Designing a minibinder against a Streptomyces carrier domain-containing protein

The starting design is an 87-residue minibinder that rests its first and third helices against a mostly helical surface of its target, a carrier domain-containing protein from Streptomyces.

Target sequence: MTTGPLTGGTTEAGTTAADAAGPYPARIAELWSAALGTPVTAAGHDFFADGGDSFQAALATATVRREWGLEITVQLLIDHPVLREYAERVARLVDER

Starting design: NFWLELLENIVSLAFLAAKAMGLDEEAREEYAEQFYERFGDRIDEIAELAEEGADPEELFKLLKKLHDEIMKWIKEFKKEQKKKKSQ

Co-folded model of the target and the binder:
């Protein structure tokens, strides 16, 4: 009937140290806010159209890269400047690691 | 190292800009040669400071300045390429 929480189940062979998927849009909004120096709260926020410049894009990219250990470049942000779309791409890349 | 990653991103902006300009192979080689002639020593110095654990505020200022000078040079390079094509 009752199965206790399987704390031992978290030790699956082959399970990587990759993080469990967190709330990517919320965390990326925080990282973008830090790079831009202004709050990012809307999923529709466009990094460049809403005021971001290329230095801030480089800063945001370095922060996101380090947060999840991804090998991304500024190109990802240039191609997907809307927060929700960017976050979806980051989530996919984390899953594919 | 976060600062090395930021430096890498700033350098990559220069090469993404070259791609966006649609430079032919000769112009791309000239662009890369001028880039490293102008900025290579400073890139190396900032990388060394980042590896040594220099003050984060100083690193930020150096990286911002490097970025701004690179962007200014890119605009100058574009202008020179237009002059060559109109000749």
């Amino acid at each position: 009937m009752t199965t206790g929480p399987l704390t031992g189940g978290t030790t699956e062979a082959g399970t990587t140290a990759a993080d469990a998927a967190g709330p990517y849009p919320a965390r990326i909004a925080e990282l973008w806010s830090a790079a831009l120096g202004t709050p990012v709260t809307a999923a529709g926020h466009d990094f460049f159209a809403d005021g971001g410049d290329s230095f801030q894009a480089a800063l945001a990219t370095a922060t996101v890269r380090r947060e999840w250990g991804l090998e991304i470049t500024v190109q990802l942000l240039i191609d997907h400047p809307v927060l929700r779309e960017y976050a979806e791409r980051v989530a996919r890349l984390v899953d594919e690691r | 190292n976060f600062w090395l990653e930021l430096l890498e991103n700033i350098v990559s902006l220069a090469f993404l800009a070259a791609k966006a300009m649609g430079l032919d192979e000769e112009a791309r080689e000239e662009y890369a040669e001028q880039f490293y002639e102008r900025f290579g020593d400073r890139i190396d110095e900032i990388a060394e400071l980042a590896e040594e654990g220099a003050d984060p505020e100083e690193l930020f200022k150096l990286l911002k300045k490097l970025h701004d000078e690179i962007m200014k040079w890119i605009k100058e390079f574009k202008k020179e390429q237009k002059k060559k094509k109109s000749q």

Binder helix 1 runs from Phe2, beside target Leu59 and Arg66, past Glu5 and Glu8 at target Arg65, to Leu13 and Leu16 at target Val74 and Gln75. Binder Ile10 joins Phe60, Lys64 and His67 of helix 3 around target Phe55. All structures and binding effects here are computed, and nothing has been measured.

Each candidate carries substitutions in the binder and is compared with the reference, the best design so far, which is initially the starting design.

1. What follows from p.Asn9His/p.Leu16Arg, both in helix 1? Result: Predicted affinity decreases sharply. In the reference, Asn9 hydrogen-bonds to the backbone of target Ala58 and touches target Thr61, while Leu16 lies against target Gln75. A histidine ring may fit poorly so near the backbone, and arginine adds charge, but the candidate cannot be placed reliably enough to check either idea.

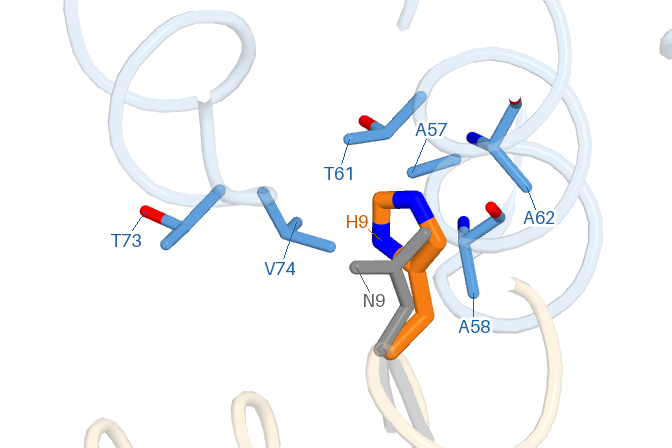
Binder p.Asn9His is overlaid on the reference pose near target Ala58, Thr61 and Val74, with the old side chain gray, the new one orange and target residues blue. Only one of the repeated predictions is pictured each time, with dashes for its possible hydrogen bonds; the text counts only contacts that most of the models share.

2. How does the binder fare with p.Asn1Asp/p.His67Val? Result: The modelled interaction gets much weaker, leaving no dependable binding arrangement. Asn1 has no steady contact to lose, whereas His67 hydrogen-bonds to target Ser54 and the backbone of target Phe55. A valine side chain can make neither bond, so it is the likelier cause, though it is not tested alone.

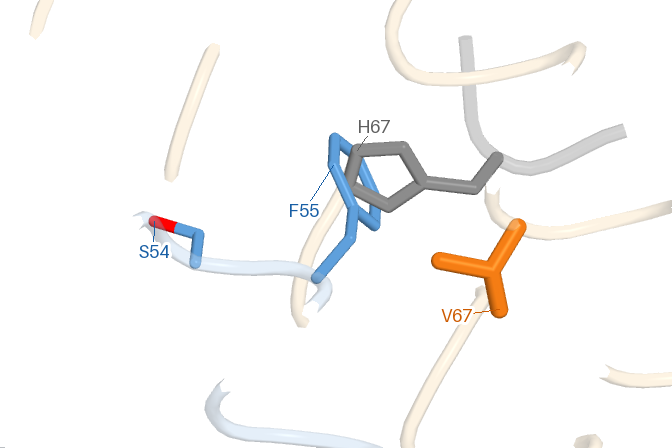
Binder p.His67Val is shown with target Ser54 and Phe55.

3. What is the effect of p.Asn1Tyr/p.Ile10Gly? Result: Computed binding goes down steeply, and the binder's position becomes uncertain. Ile10 normally leans on target Phe55. Glycine removes that nonpolar side chain and tends to loosen helices, which could explain the loss without excluding a role for the terminal tyrosine.

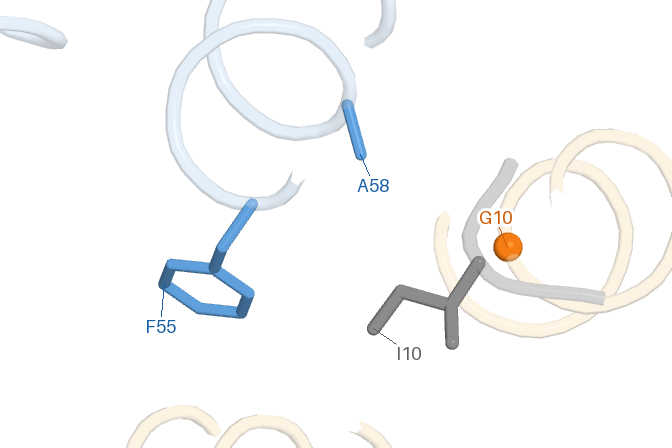
Binder p.Ile10Gly is laid onto the reference pose beside target Phe55 and Ala58.

4. What happens when p.Glu8Lys/p.Lys64Glu exchanges charges between helices 1 and 3? Result: The exchange is predicted to destabilize the complex greatly. The salt bridge from Glu8 to target Arg65 gives way to a lysine near that same positive residue, and binder Glu5 loses its contact there too. Glu64 still lies against target Phe55, as Lys64 does. Net charge is unchanged, so local repulsion seems the better explanation.

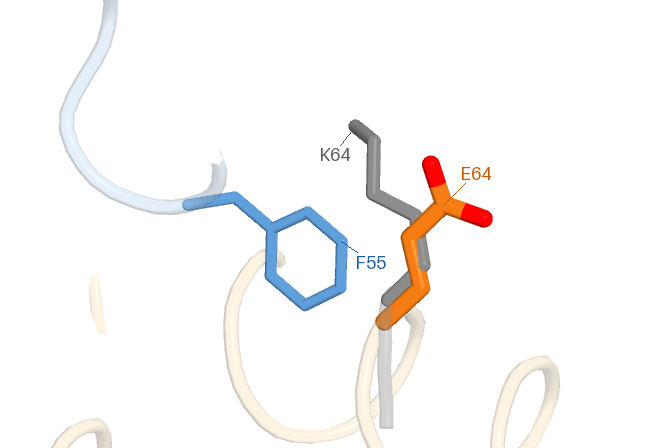
Binder p.Lys64Glu appears next to target Phe55.

5. How do the lysines of p.Glu5Lys/p.Leu16Lys affect the complex? Result: They are predicted to be very harmful, and no trustworthy pose emerges. In the reference, Glu5 rests on target Arg65 and Leu16 on target Gln75. Lys5 would plausibly be repelled by the arginine, while Lys16 replaces a compact nonpolar group with a flexible charged one.

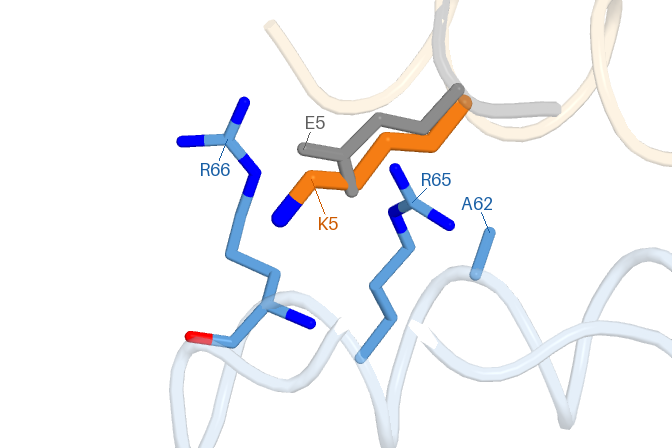
Binder p.Glu5Lys is superimposed on the reference pose near target Ala62, Arg65 and Arg66.

6. What does p.Phe60Asn/p.Leu63Tyr do in helix 3? Result: There is a large decrease in predicted affinity. Binder Phe60 sits against target Phe55, which binder Leu63 only grazes. Asparagine gives up a broad aromatic surface, and a tyrosine one turn away apparently cannot replace it, although the new contacts remain unresolved.

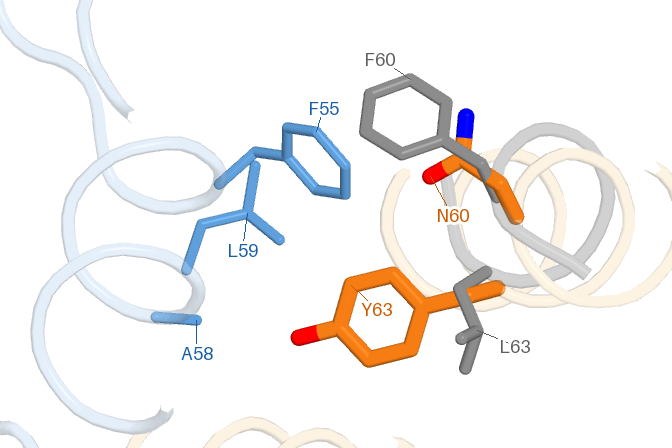
Binder p.Phe60Asn/p.Leu63Tyr is drawn with target Phe55, Ala58 and Leu59.

7. Which way does p.Phe2Lys/p.Leu13Asp move the prediction? Result: Computed binding goes far down, with no settled placement on the target. Phe2 ordinarily covers target Leu59, Ala62, Thr63 and Arg66, and Leu13 meets target Ser54 and Val74. Charged groups are costly to withdraw from water, so either substitution could spoil this packing.

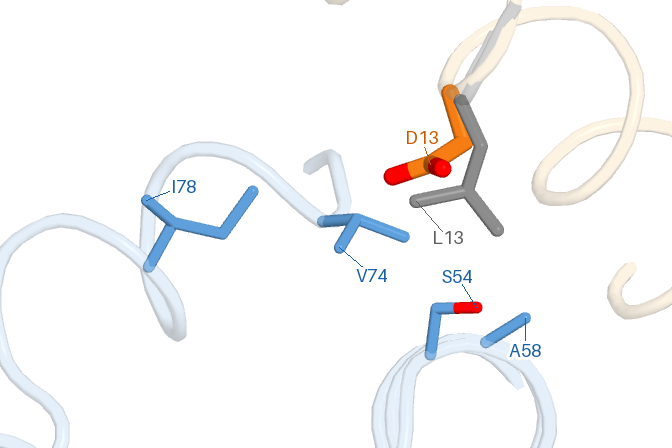
Binder p.Leu13Asp is overlaid on the reference pose among target Ser54, Ala58, Val74 and Ile78.

8. What comes of introducing aromatic rings with p.Asn9Tyr/p.Leu13Trp? Result: The modelled interaction becomes far weaker. Asn9 reaches the backbone of target Ala58, and Leu13, one turn along, touches target Ser54 and Val74. The rings may be too bulky for this stretch, but without a reliable pose, crowding is only an inference.

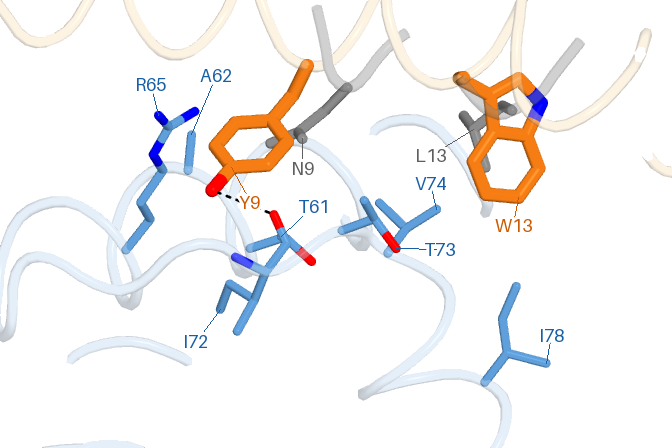
Binder p.Asn9Tyr/p.Leu13Trp is shown near target Thr61, Arg65, Val74 and Ile78.

9. How does p.Phe2Gln/p.Lys64Trp compare with the reference? Result: The pair is predicted to destabilize the complex severely, and its geometry is uncertain. Glutamine probably covers the patch around target Leu59 and Ala62 less well than Phe2 does. Tryptophan also puts a rigid ring where the flexible Lys64 lies along target Phe55, and the two effects cannot be separated.

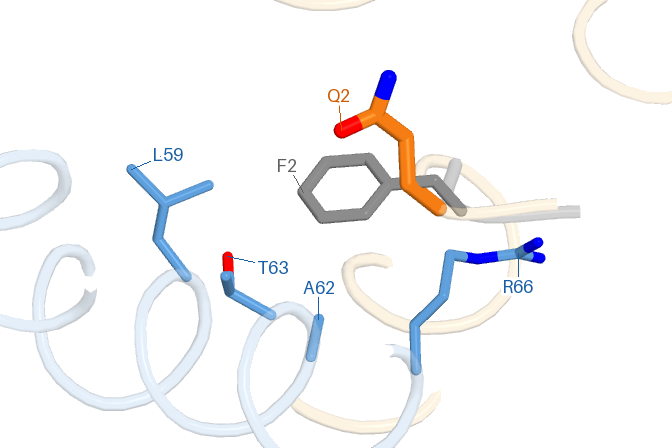
Binder p.Phe2Gln is placed on the reference pose by target Leu59, Ala62, Thr63 and Arg66.

10. What if the same tryptophan comes in p.Leu16Asn/p.Lys64Trp? Result: Predicted affinity again decreases greatly, with no credible bound arrangement. Asparagine is more polar and less suited to a helix than the leucine that meets target Gln75. Trp64, at the position facing target Phe55, is shared with candidate 9, which raises suspicion without isolating its effect.

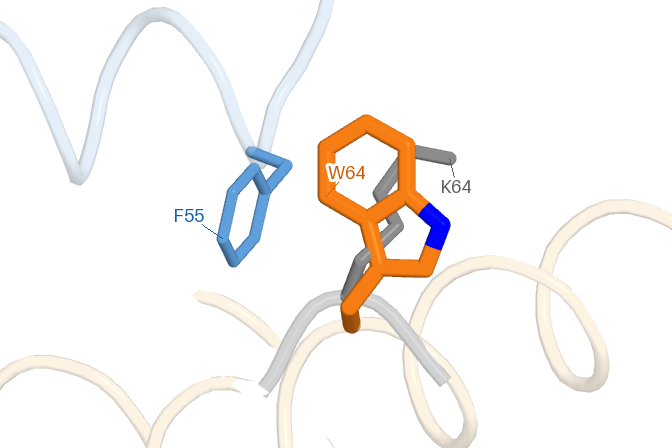
Binder p.Lys64Trp is pictured beside target Phe55.

11. What is expected of p.Glu8Pro/p.Leu63Gln? Result: This combination is predicted to be highly harmful. Proline cannot keep the salt bridge from Glu8 to target Arg65 and may distort helix 1. Binder Leu63 hardly reaches target Phe55, so any harm from glutamine might act through the binder's own fold. No clear pose is available to settle this.

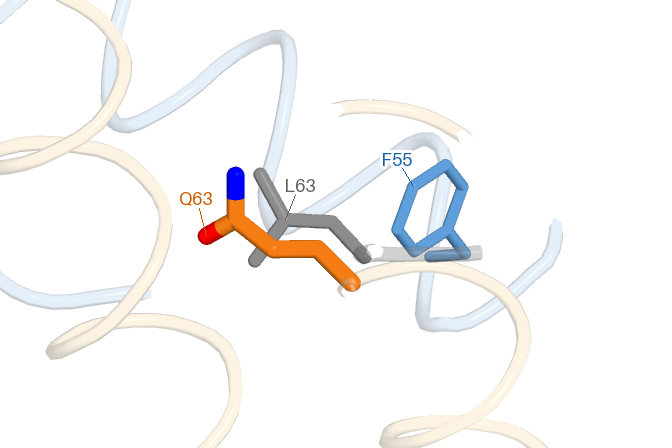
Binder p.Leu63Gln is displayed with target Phe55.

12. How does the design respond to p.Phe60Pro/p.His67Leu? Result: Computed binding drops a long way, and the binder finds no well-defined position. Both original residues touch target Phe55. Proline removes an aromatic ring and may bend helix 3, while leucine cannot reproduce the hydrogen bonds from His67 to target Ser54 and Phe55.

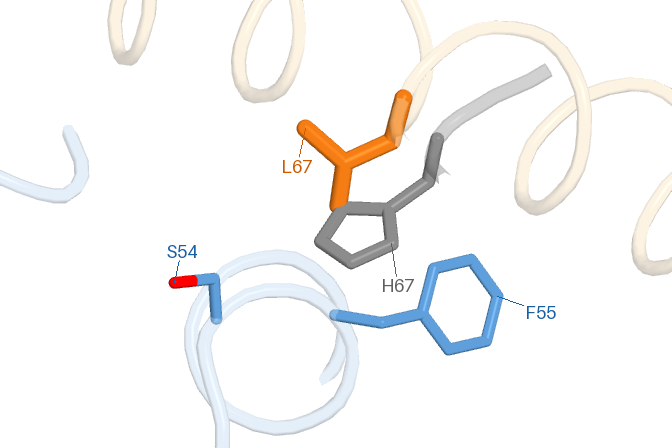
Binder p.His67Leu is seen alongside target Ser54 and Phe55.

13. What happens with the nonpolar exchanges p.Phe2Met/p.Leu13Phe? Result: The modelled interaction weakens greatly, and the new contacts cannot be assigned. Methionine lacks the flat ring that lies over target Leu59 and Ala62, and phenylalanine needs more room than Leu13 beside target Val74. Shape, beyond nonpolar character, seems to matter at one or both positions.

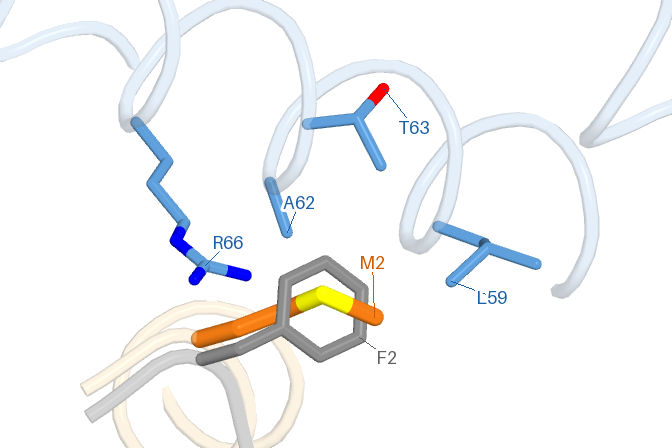
Binder p.Phe2Met is drawn near target Leu59, Ala62, Thr63 and Arg66.

14. Where does p.Leu6Glu/p.Glu8Lys leave the design? Result: Predicted affinity decreases markedly, with no convincing pose. Leu6 nestles against target Ala58 and Leu59, which offer a carboxylate no compensating charge. Lys8 may add the repulsion from target Arg65 suggested by candidate 4.

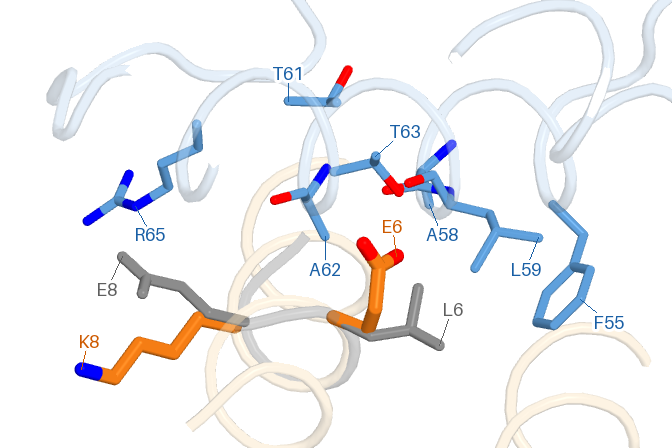
Binder p.Leu6Glu/p.Glu8Lys is overlaid on the reference pose near target Phe55, Ala58, Leu59 and Arg65.

15. What is the outcome of p.Ser12Leu/p.Leu16Ile in helix 1? Result: Predicted affinity increases, and this candidate becomes the reference. Where Ser12 only brushes target Val74, Leu12 rests on target Thr73 in the adjoining loop. Ile16 keeps the contact with target Gln75 and also reaches target Ile78. Elsewhere, binder Leu6 gains contact with target Phe55, while binder Asn9 leaves target Thr61 and moves its hydrogen bond from the backbone of target Ala58 to that of target Val74. Broader nonpolar packing plausibly explains the gain, but neither substitution can be credited alone.

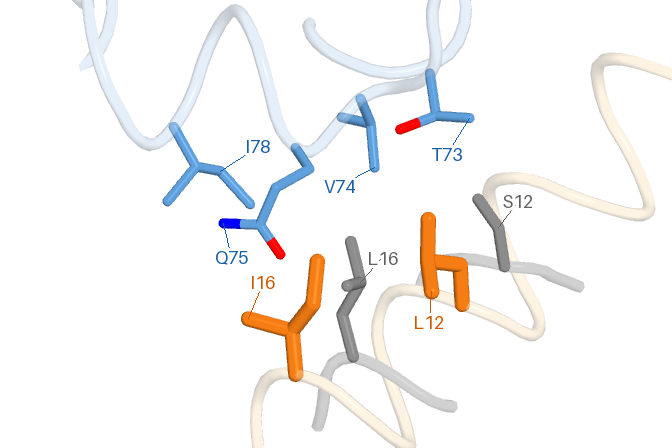
Binder p.Ser12Leu/p.Leu16Ile is shown with target Thr73, Val74, Gln75 and Ile78.

16. With Leu12 and Ile16 in place, what does p.Asn1Ser/p.Glu5Asp do? Result: The pair is predicted to stabilize the complex, and both substitutions enter the reference. Ser1 lightly touches target Arg66, whereas Asn1 has no steady partner. Glu5 by now forms a salt bridge with target Arg65 as well as lying against it, and the shorter Asp5 keeps both interactions. Such similar contacts do not clearly explain the gain.

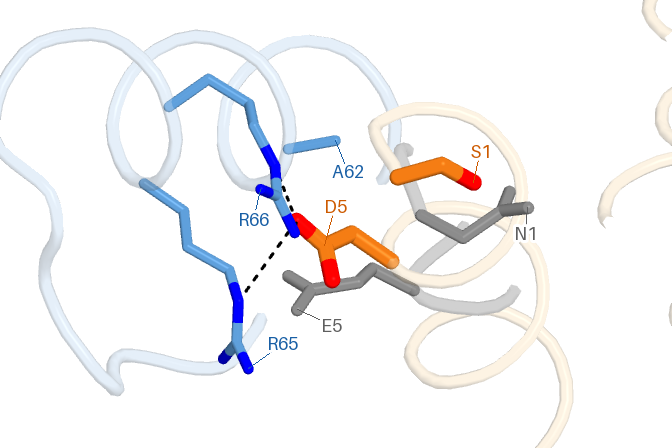
Binder p.Asn1Ser/p.Glu5Asp appears with target Ala62, Arg65 and Arg66.

17. How does p.Asp5Phe/p.Leu63Val fare against this reference? Result: It is predicted to be harmless, with computed binding about the same, and is not carried forward. Phe5 gives up the salt bridge but spreads over target Thr61, Ala62 and Arg65, while binder Asn9 loses contact with target Ala58. Val63, like the leucine, only skims target Phe55. The added packing may offset the lost charge pairing.

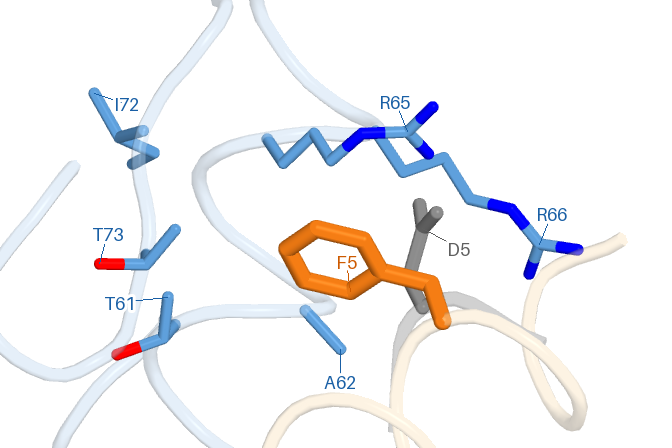
Binder p.Asp5Phe is pictured near target Thr61, Ala62, Arg65 and Arg66.

The best design overall is candidate 16, which carries p.Asn1Ser/p.Glu5Asp/p.Ser12Leu/p.Leu16Ile. Its predicted affinity exceeds that of the starting design, and its interface is modelled with confidence.

Final design: SFWLDLLENIVLLAFIAAKAMGLDEEAREEYAEQFYERFGDRIDEIAELAEEGADPEELFKLLKKLHDEIMKWIKEFKKEQKKKKSQ

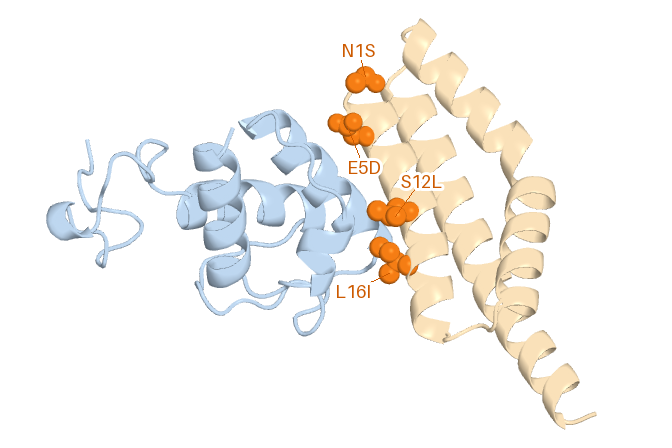
The whole final complex has the target in pale blue and the binder in pale orange, with side chains that differ from the start as orange spheres.

The predictions favor a binder that surrounds target Phe55 with Leu6, Ile10, Phe60 and the long side chain of Lys64, while His67 supplies hydrogen bonds to target Ser54 and the Phe55 backbone. Along helix 1, they favor aromatic Phe2 over target Leu59 and Ala62, a small polar Asn9 able to bond to the target backbone, and aliphatic Leu12, Leu13 and Ile16 against the target stretch from Thr73 to Ile78. Near target Arg65, acidic residues at binder positions 5 and 8 are suitable, although phenylalanine at 5 is tolerated alongside Val63.

The predictions argue against positive charge near target Arg65, charged or polar replacements at the nonpolar contacts, larger rings at binder positions 9 and 13, nonpolar replacements for His67, and glycine or proline within the contacting helices. Because every candidate changes two residues together, these preferences for individual positions remain inferences.